Substitutions in an antibody Fv modelled against a RelE/ParE family toxin

The target was a type II toxin-antitoxin system RelE/ParE family toxin from Bacteroidota, possibly a single domain of it.

Target sequence: MAQRKIIWSRIAYLQRKNILLYWFERNQSNVFSKKLLKQTQQATKQLTKFPYLGKPTDIIDVRVYIMGDYSLFYRVFDLSIDVVTFWDNRQDPEILKILLSLNE

Starting Fv, numbered sequentially along each chain: VH: EVQLQESGPSLVKPSQTLSLTCSVTGDSRILGLRNWIRKFPGNKLEYMGYITLSKKTAYNPSLESRISITRDTSKNQYYLQLNSVTTEDTATYFCARDSTIRNDRYWGQGTTLTVSS VL: QAVVTQESALTTSPGETVTLTCRSSTGAVFPFQDVNWVQEKPDHLFTGLIGGTSNRMPGVPARFSGSLIGDKAALTITGAQTEDEAIYFCALWYGDIWVFGGGTKLTVL

Modelled complex:
């Protein structure tokens, strides 16, 4: 059986990019950013094998896979895992509802 | 302050249906799963299942033929039904809420239900 | 169905560091597999400690920490206190259900 592809939404891609850049600039080093990128790649690879390791959310068809201080919000399709949000878990959860359009 | 409270009968006869209610009070901004968990005599915990806001359910396979979890959004309540109970279903039943953002779990106080003739 | 295994009992002393473990029958606990730790005190008082393997719940003392050690999930209490005497359960998420371990009775003497 072919593994699902990982697809990043534009929003999730930019969120990840901005977070990696923030840590590079704050630390004046890429050590943490490289670690986070490696963790993210490991997590998305696990989801292609085990799509339901993330927990369901109140948002229809959206699951969350928590990687420490950051989370992947994603949908499972027949051929892809679509990452819809890359989220900093320390942020206000009401902001997350708005981003994910919880009521749609 | 989110609080969960279980309610229902404390005694049910074998072969009957166990029915429990979880009432949720406090902060109504709820992101997470609504769960049922039970604790047997002898301190074994069993996860029973969940329901989401969109009424999607999933159940422990050991209970799948007998369990139903439903909810009423207008009353901020969700319910457990367990059919064809036996004395082995005697347990303390907890409702619990998982926050999907922080993996926080808030537990009710539990209600003890005995299955006996 | 997966089985989750914990030490049945551990004894420690005030001020000591103790580590409780949580093992999956399906193999190593995945780096981001959701691991939940809960404390039970008398009269069914359940208090969540750790979610997401290492995220301490609000109000939980800093002496409690969660991690992965080798193939297992772990709860470490650094500087145990007498009020930490309790039963500790872990649970692992296996895609649509949680499986609880049998619990570890921690005695603090």

All structures and binding effects described here were computed; none were measured.

1. With VH R29V + Y50I and VL P31H + D34Q, the binder was predicted to be far looser than the starting design. No reliable complex emerged. Originally, VH Y50 lay against target P56 and VL D34 formed a salt bridge with target K55, while VH R29 and VL P31 were peripheral. Losing the ring and the charge plausibly mattered most.

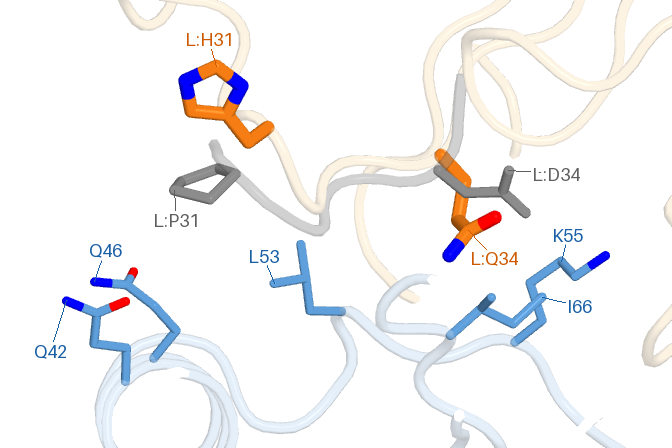
VL D34Q + P31H near target Q42, Q46 and K55, with old side chains gray, new ones orange and target residues blue. Each close-up shows one of several predicted models, with close polar atoms joined by dashes; the text counts only contacts that most of the models share.

2. For VH I30F + D104E, the predicted binding outlook was positive, and this variant became the running best. VH F30 grazed target D58, whereas isoleucine had made no stable contact; position 104 stayed clear of the target. Elsewhere, VH K56, T100 and I101 gained contacts with target P56, K55 and F73, respectively, suggesting an indirect benefit from loop repositioning.

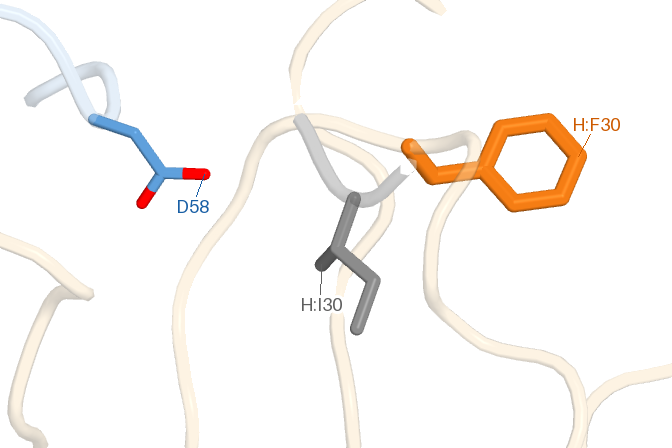
VH I30F beside target D58.

3. Under VH Y50S + VL F32E, predicted affinity was severely compromised. The variant could not be placed reliably on the target. VL F32 had rested against target Q39, A43, Y65 and M67, a largely nonpolar patch where glutamate would probably be costly to bury. Serine was also likely too short to replace the VH Y50 ring against target P56.

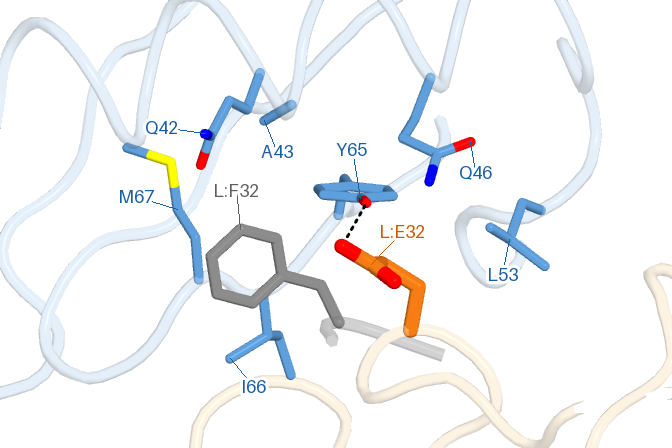
VL F32E among target A43, Q46, Y65 and M67.

4. Carrying VH L31F + T52V, the modelled complex appeared more stable than the running best, and both substitutions were retained. VH L31 had only brushed target D58, but phenylalanine reached target T57, I59, L96, K97 and L100. Position 52 kept its light contact with target P56–D58, and VH K56 left target P56. Added hydrophobic burial was a plausible explanation, although neither substitution was tested alone.

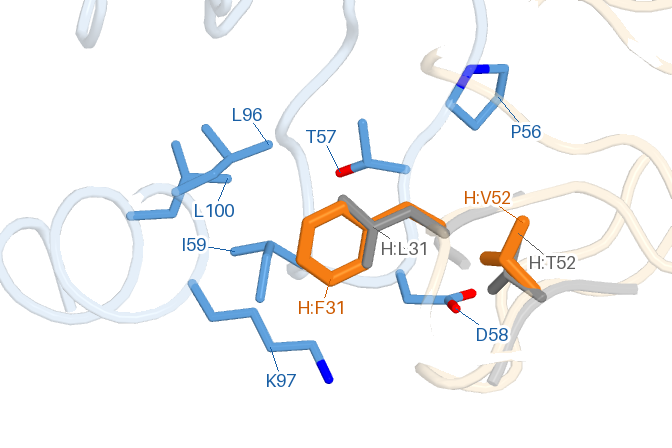
VH L31F + T52V with target P56, T57, I59, L96 and L100.

5. Through VH F31Q + V52E and VL W93Y + G95V, predicted affinity fell sharply. VH Q31 traded broad packing for a backbone hydrogen bond to target D58, and VH E52 placed a carboxylate near the same acidic loop. VL Y93 still met target K55 but lost tryptophan's packing against target L53 and P56 and its hydrogen bonds to the target backbone. VL V95 touched target Y52 but gave up a backbone hydrogen bond to target R63. Salt bridges to target D58 and E94 also disappeared, so the losses were probably cumulative.

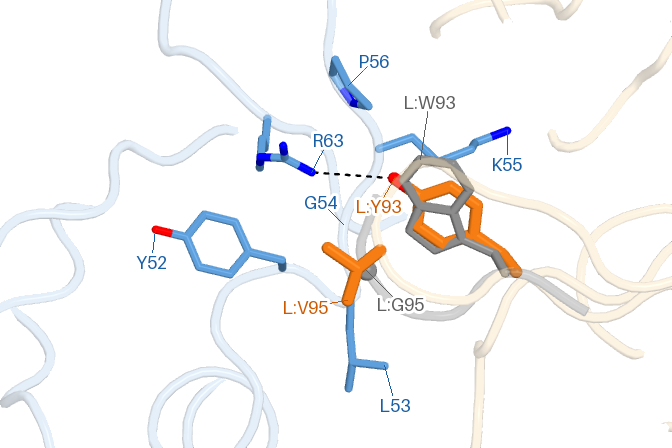
VL W93Y + G95V with target Y52, L53, K55, P56 and R63.

6. The VH Y50V + L53Y variant was predicted to underperform the running best. VH Y53 reproduced leucine's packing and backbone hydrogen bond at target D58, but VH V50 no longer reached target P56. The missing ring was the likelier cause, perhaps together with the lost salt bridge between VH R34 and target D58.

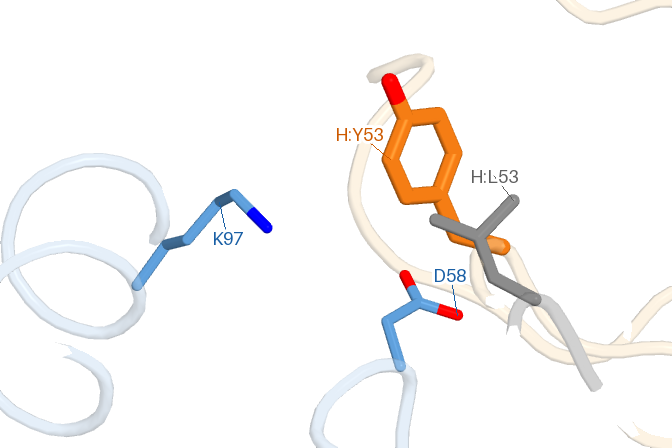
VH L53Y near target D58 and K97.

7. With VH F31Y + D98L + T100P + N103I, the binder was predicted to be much looser than the running best. Of phenylalanine's partners, VH Y31 kept only target L96, possibly because its hydroxyl suited the hydrophobic patch poorly. VH L98 and I103 abandoned target K55, which aspartate had skimmed and asparagine had hydrogen-bonded. VH P100 gained packing against target I66 but may have distorted CDR-H3. The salt bridge from VL D96 to target R63 was also lost.

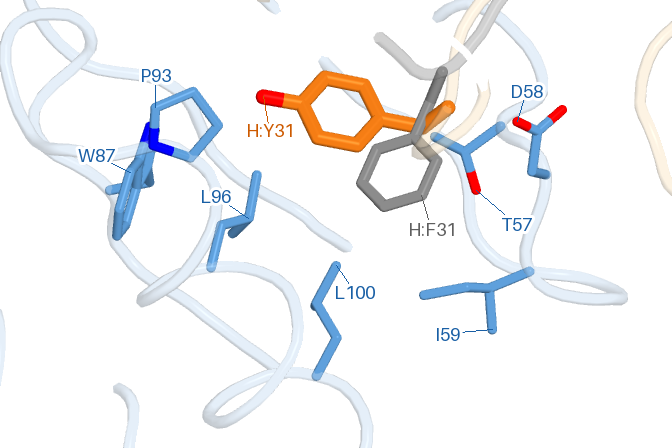
VH F31Y with target T57, I59, L96 and L100.

8. For VH L33F + Y50F + T100I and VL W98D, the computed binding outlook was negative. VH F33 and F50 both maintained contact with target P56, F33 added target K55, and VH I100 pressed more closely against target T57 and V64. However, VL D98 lost tryptophan's contact with target K55 and formed no salt bridge in its place. An aromatic face along that lysine may have been worth more than another nearby acid.

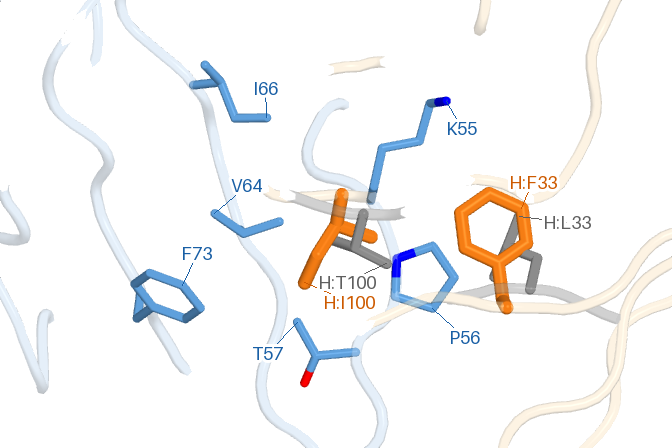
VH T100I + L33F with target K55, P56, T57 and V64.

9. Under VH F31L + VL D96N, predicted affinity was essentially unaltered, and the running best was kept. VH L31 covered a smaller patch, at target D58 and K97, and VL N96 replaced the salt bridge to target R63 with a glancing contact. New contacts from VL F30, Q33 and W93 to target Q46, L53 and G54, respectively, may have compensated. Neither the phenylalanine nor that salt bridge appeared indispensable.

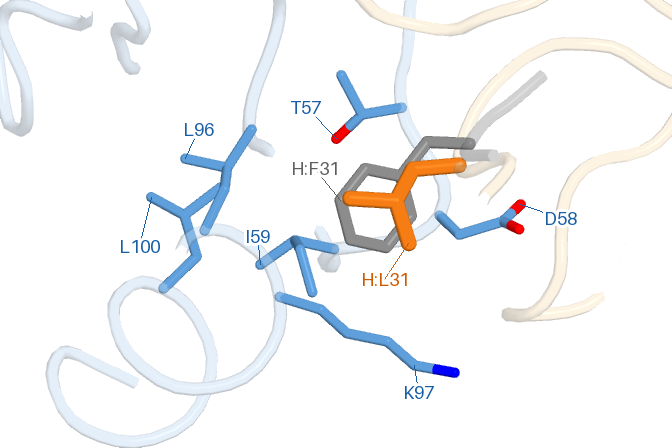
VH F31L with target T57, D58, L96 and K97.

10. Carrying VH V52Y + L53H, the modelled complex appeared far less stable than the running best. VH Y52 lay more firmly against target P56 than valine had. VH H53 stayed beside target D58 but lost the backbone hydrogen bond, and the salt bridge from VH R29 to target E94 disappeared. The bulkier rings may have displaced CDR-H2, but the contacts did not fully explain so large a drop.

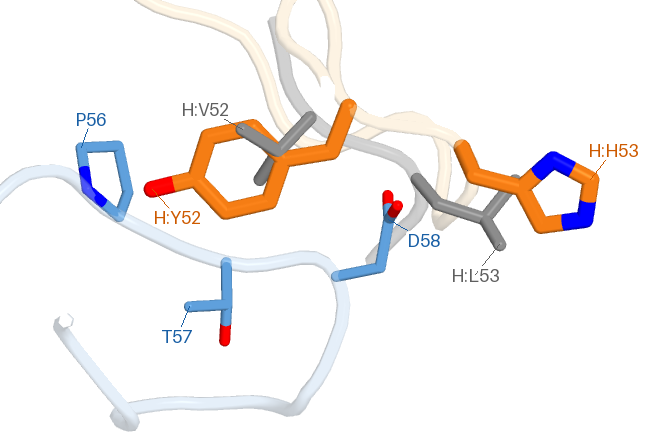
VH V52Y + L53H against target P56, T57 and D58.

11. Through VH S54Y + K56R + R97K and VL W93F, predicted affinity held roughly steady, and nothing was carried forward. VH Y54 extended serine's contact with target I60 to D58 and I59 and hydrogen-bonded to the backbone of target D61. VL F93 retained only target K55, losing the indole's wider packing and hydrogen bonding. VH R56 kept a positive charge near target R63, and VH K97 lost a faint contact with target D58. A gain in VH may have offset a loss in VL.

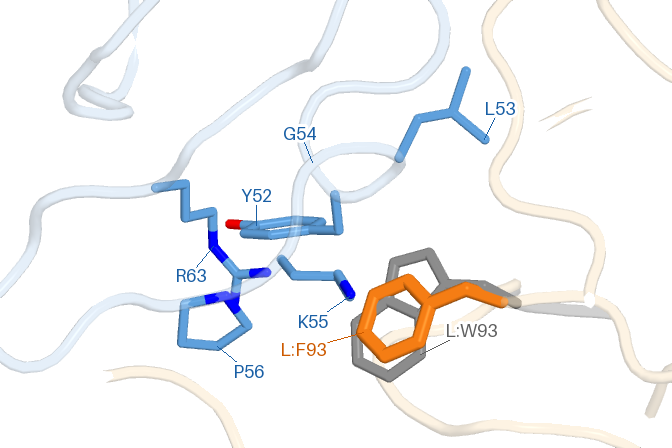
VL W93F with target Y52, L53, K55 and P56.

12. The VL F32W + W93E variant was predicted to underperform the running best by a wide margin. It yielded no dependable binding geometry, so any explanation rested on the earlier complex. Tryptophan may have been too large for the VL F32 site beside target Y65 and M67, while glutamate removed the aromatic surface that had covered target L53, K55 and P56.

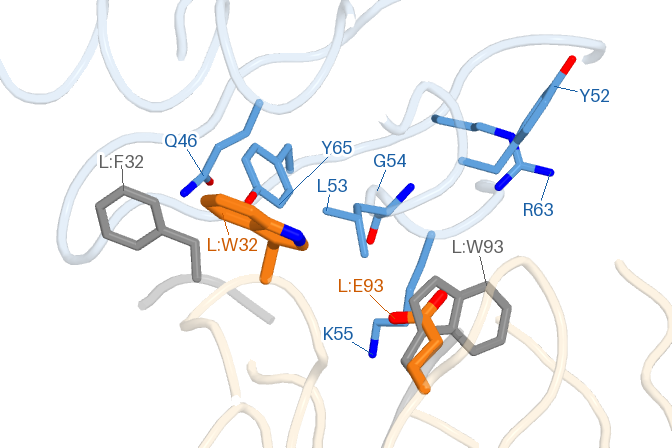
VL F32W + W93E laid onto the earlier design's pose, near target L53, K55 and Y65.

13. With VH K55G + S99I + I101L + N103R, the binder was predicted to be tighter than the running best, which it replaced. VH residue 101 moved from target P93 and L96 to I66 and F73. VH R103 exchanged asparagine's hydrogen bond to target K55 for packing against target I66, while VH positions 55 and 99 remained out of contact. VH F31 also reached target V64 and F73. Fuller coverage of these hydrophobic strand residues probably outweighed the lost polar contacts, though no substitution could be credited individually.

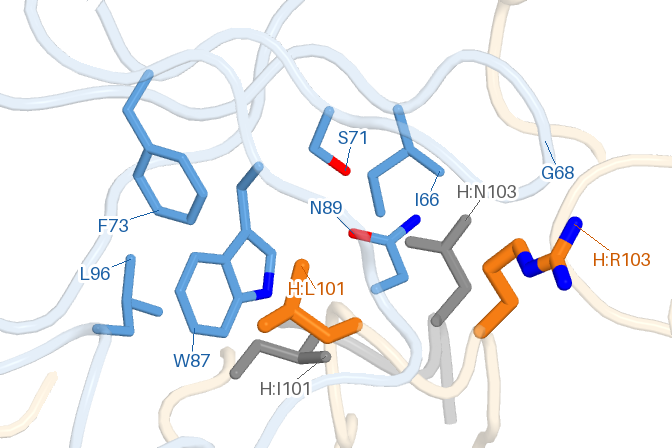
VH I101L + N103R with target I66, F73 and L96.

14. For VH Y50R and VL F30Y + G95N + D96G, the predicted binding outlook was strongly negative. VH R50 still met target P56 but brought a positive charge close to target R63, just as VL G96 removed the salt bridge to that arginine. VL Y30 kept target Q46 and F50 but lost L53, and VL N95 lost glycine's light contacts. Because losing the salt bridge had been tolerated in variant 9, the added repulsion was a plausible contributor.

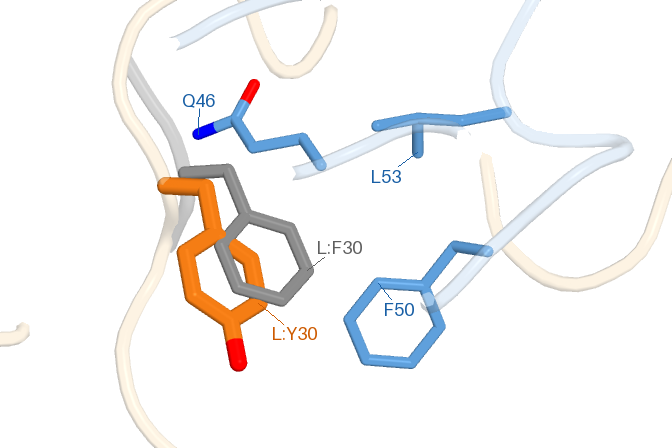
VL F30Y with target Q46, F50 and L53.

15. Under VH S54Y + VL W93V, predicted affinity was compromised. VH Y54 again engaged target D58–D61, but VL V93 merely brushed target L53, giving up packing against target K55 and P56 and hydrogen bonds to the target backbone. VH F31 and L101 also lost target V64 and I66, respectively. The same tyrosine had accompanied VL F93 without net harm in variant 11, suggesting that position 93 needed a ring.

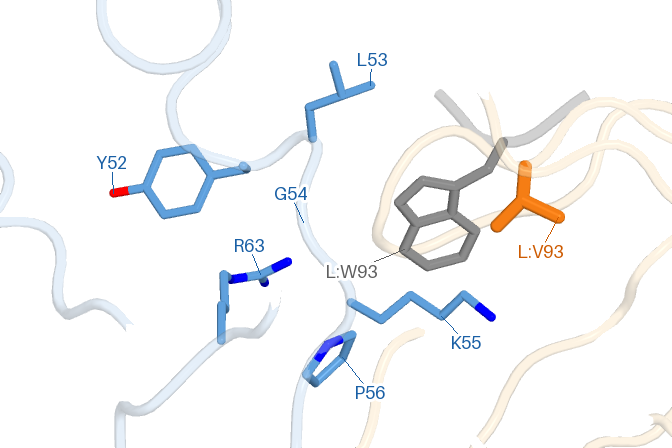
VL W93V with target L53, G54, K55 and P56.

16. Carrying VH Y50W + VL P31G, the modelled complex appeared about as stable as the running best, which was retained. VH W50 lay against target P56 as tyrosine had, consistent with aromatic rings stacking well on proline. VL G31 gave up only marginal contacts with target Q42 and Q46. Elsewhere, VH R34 regained its salt bridge to target D58, while VL F32 lost target Q39.

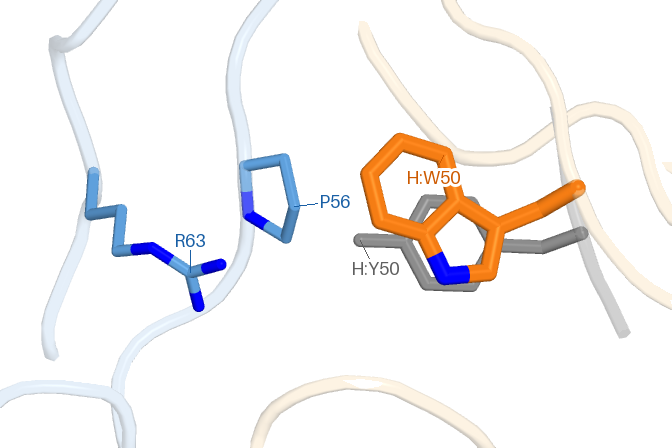
VH Y50W near target P56 and R63.

17. Through VH L53M + S54I, predicted affinity remained about level, and neither substitution was adopted. VH M53 stayed against target D58 without leucine's backbone hydrogen bond, while VH I54 packed against target D58 and I60, where serine had made little contact. The added nonpolar surface may have balanced the lost bond.

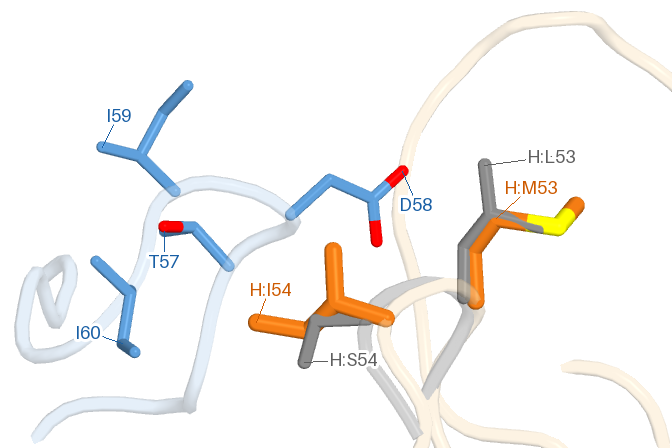
VH S54I + L53M with target D58, I59 and I60.

18. The VH R29F + F31K + K56D + T100W variant was predicted to fall far short of the running best. VH K31 kept target D58 but lost T57, V64 and F73, and VH D56 left target P56 without pairing with target R63. VH F29 gained target P93, and VH W100 shifted from target K55 to V64, while VH L101 lost target I66. Replacing a ring with a charge beside the hydrophobic strands was probably a substantial part of the cost.

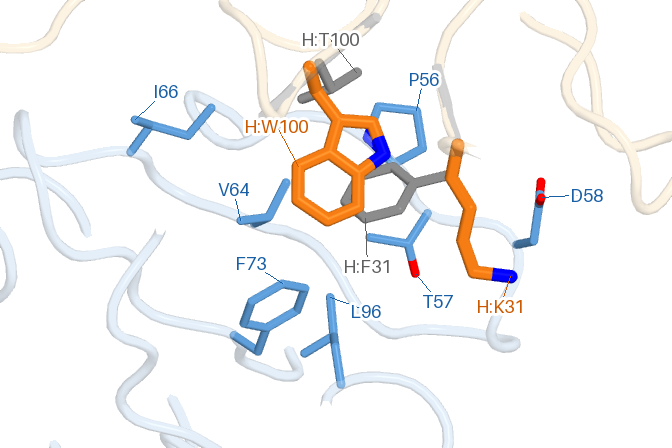
VH F31K + T100W with target T57, D58, V64 and F73.

The best design overall was variant 13, carrying VH I30F + L31F + T52V + K55G + S99I + I101L + N103R + D104E with VL unchanged. Its interface was modelled with confidence, and it was predicted to bind far better than the starting design.

Final sequence: VH: EVQLQESGPSLVKPSQTLSLTCSVTGDSRFFGLRNWIRKFPGNKLEYMGYIVLSGKTAYNPSLESRISITRDTSKNQYYLQLNSVTTEDTATYFCARDITLRRERYWGQGTTLTVSS VL: QAVVTQESALTTSPGETVTLTCRSSTGAVFPFQDVNWVQEKPDHLFTGLIGGTSNRMPGVPARFSGSLIGDKAALTITGAQTEDEAIYFCALWYGDIWVFGGGTKLTVL

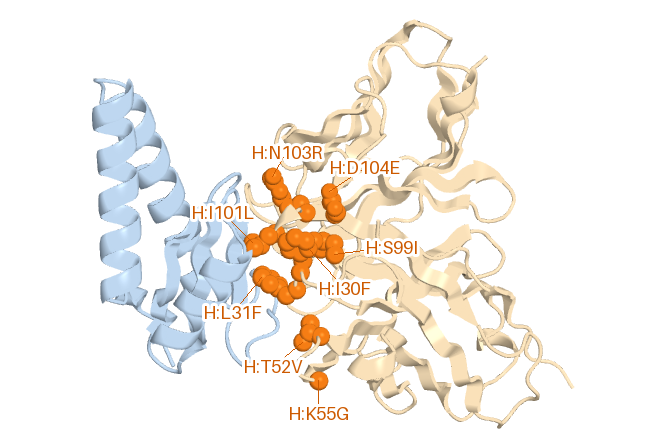
The whole final complex, with the target pale blue, the binder pale orange and side chains that differ from the start as orange spheres.

The predictions favored a binder that enclosed the target's L53–D58 loop. An aromatic residue at VH 50 suited target P56, while VL W93, W98 and D34 surrounded target K55 with rings and a complementary charge. Tryptophan at VL 93 also hydrogen-bonded to the loop backbone, as VH L53 did at target D58. On either side, hydrophobic contacts were favored: VL F30 against target F50 and L53, VL F32 against target Y65 and M67, and VH F31 and L101 against target V64, I66 and F73. VL D96 paired with target R63, although asparagine was tolerated, and VH 54 accepted larger side chains.

Variants with lower predicted affinity carried nonaromatic residues at VH 50, polar or charged groups at VH 31, glutamate or tyrosine at VH 52, replacements for VL F32, or nonaromatic residues at VL 93 or 98. Because every variant combined substitutions, these patterns were inferred rather than isolated. Overall, the predictions favored preserving the aromatic contacts, extending nonpolar coverage of the target strands, and avoiding added positive charge near target R63.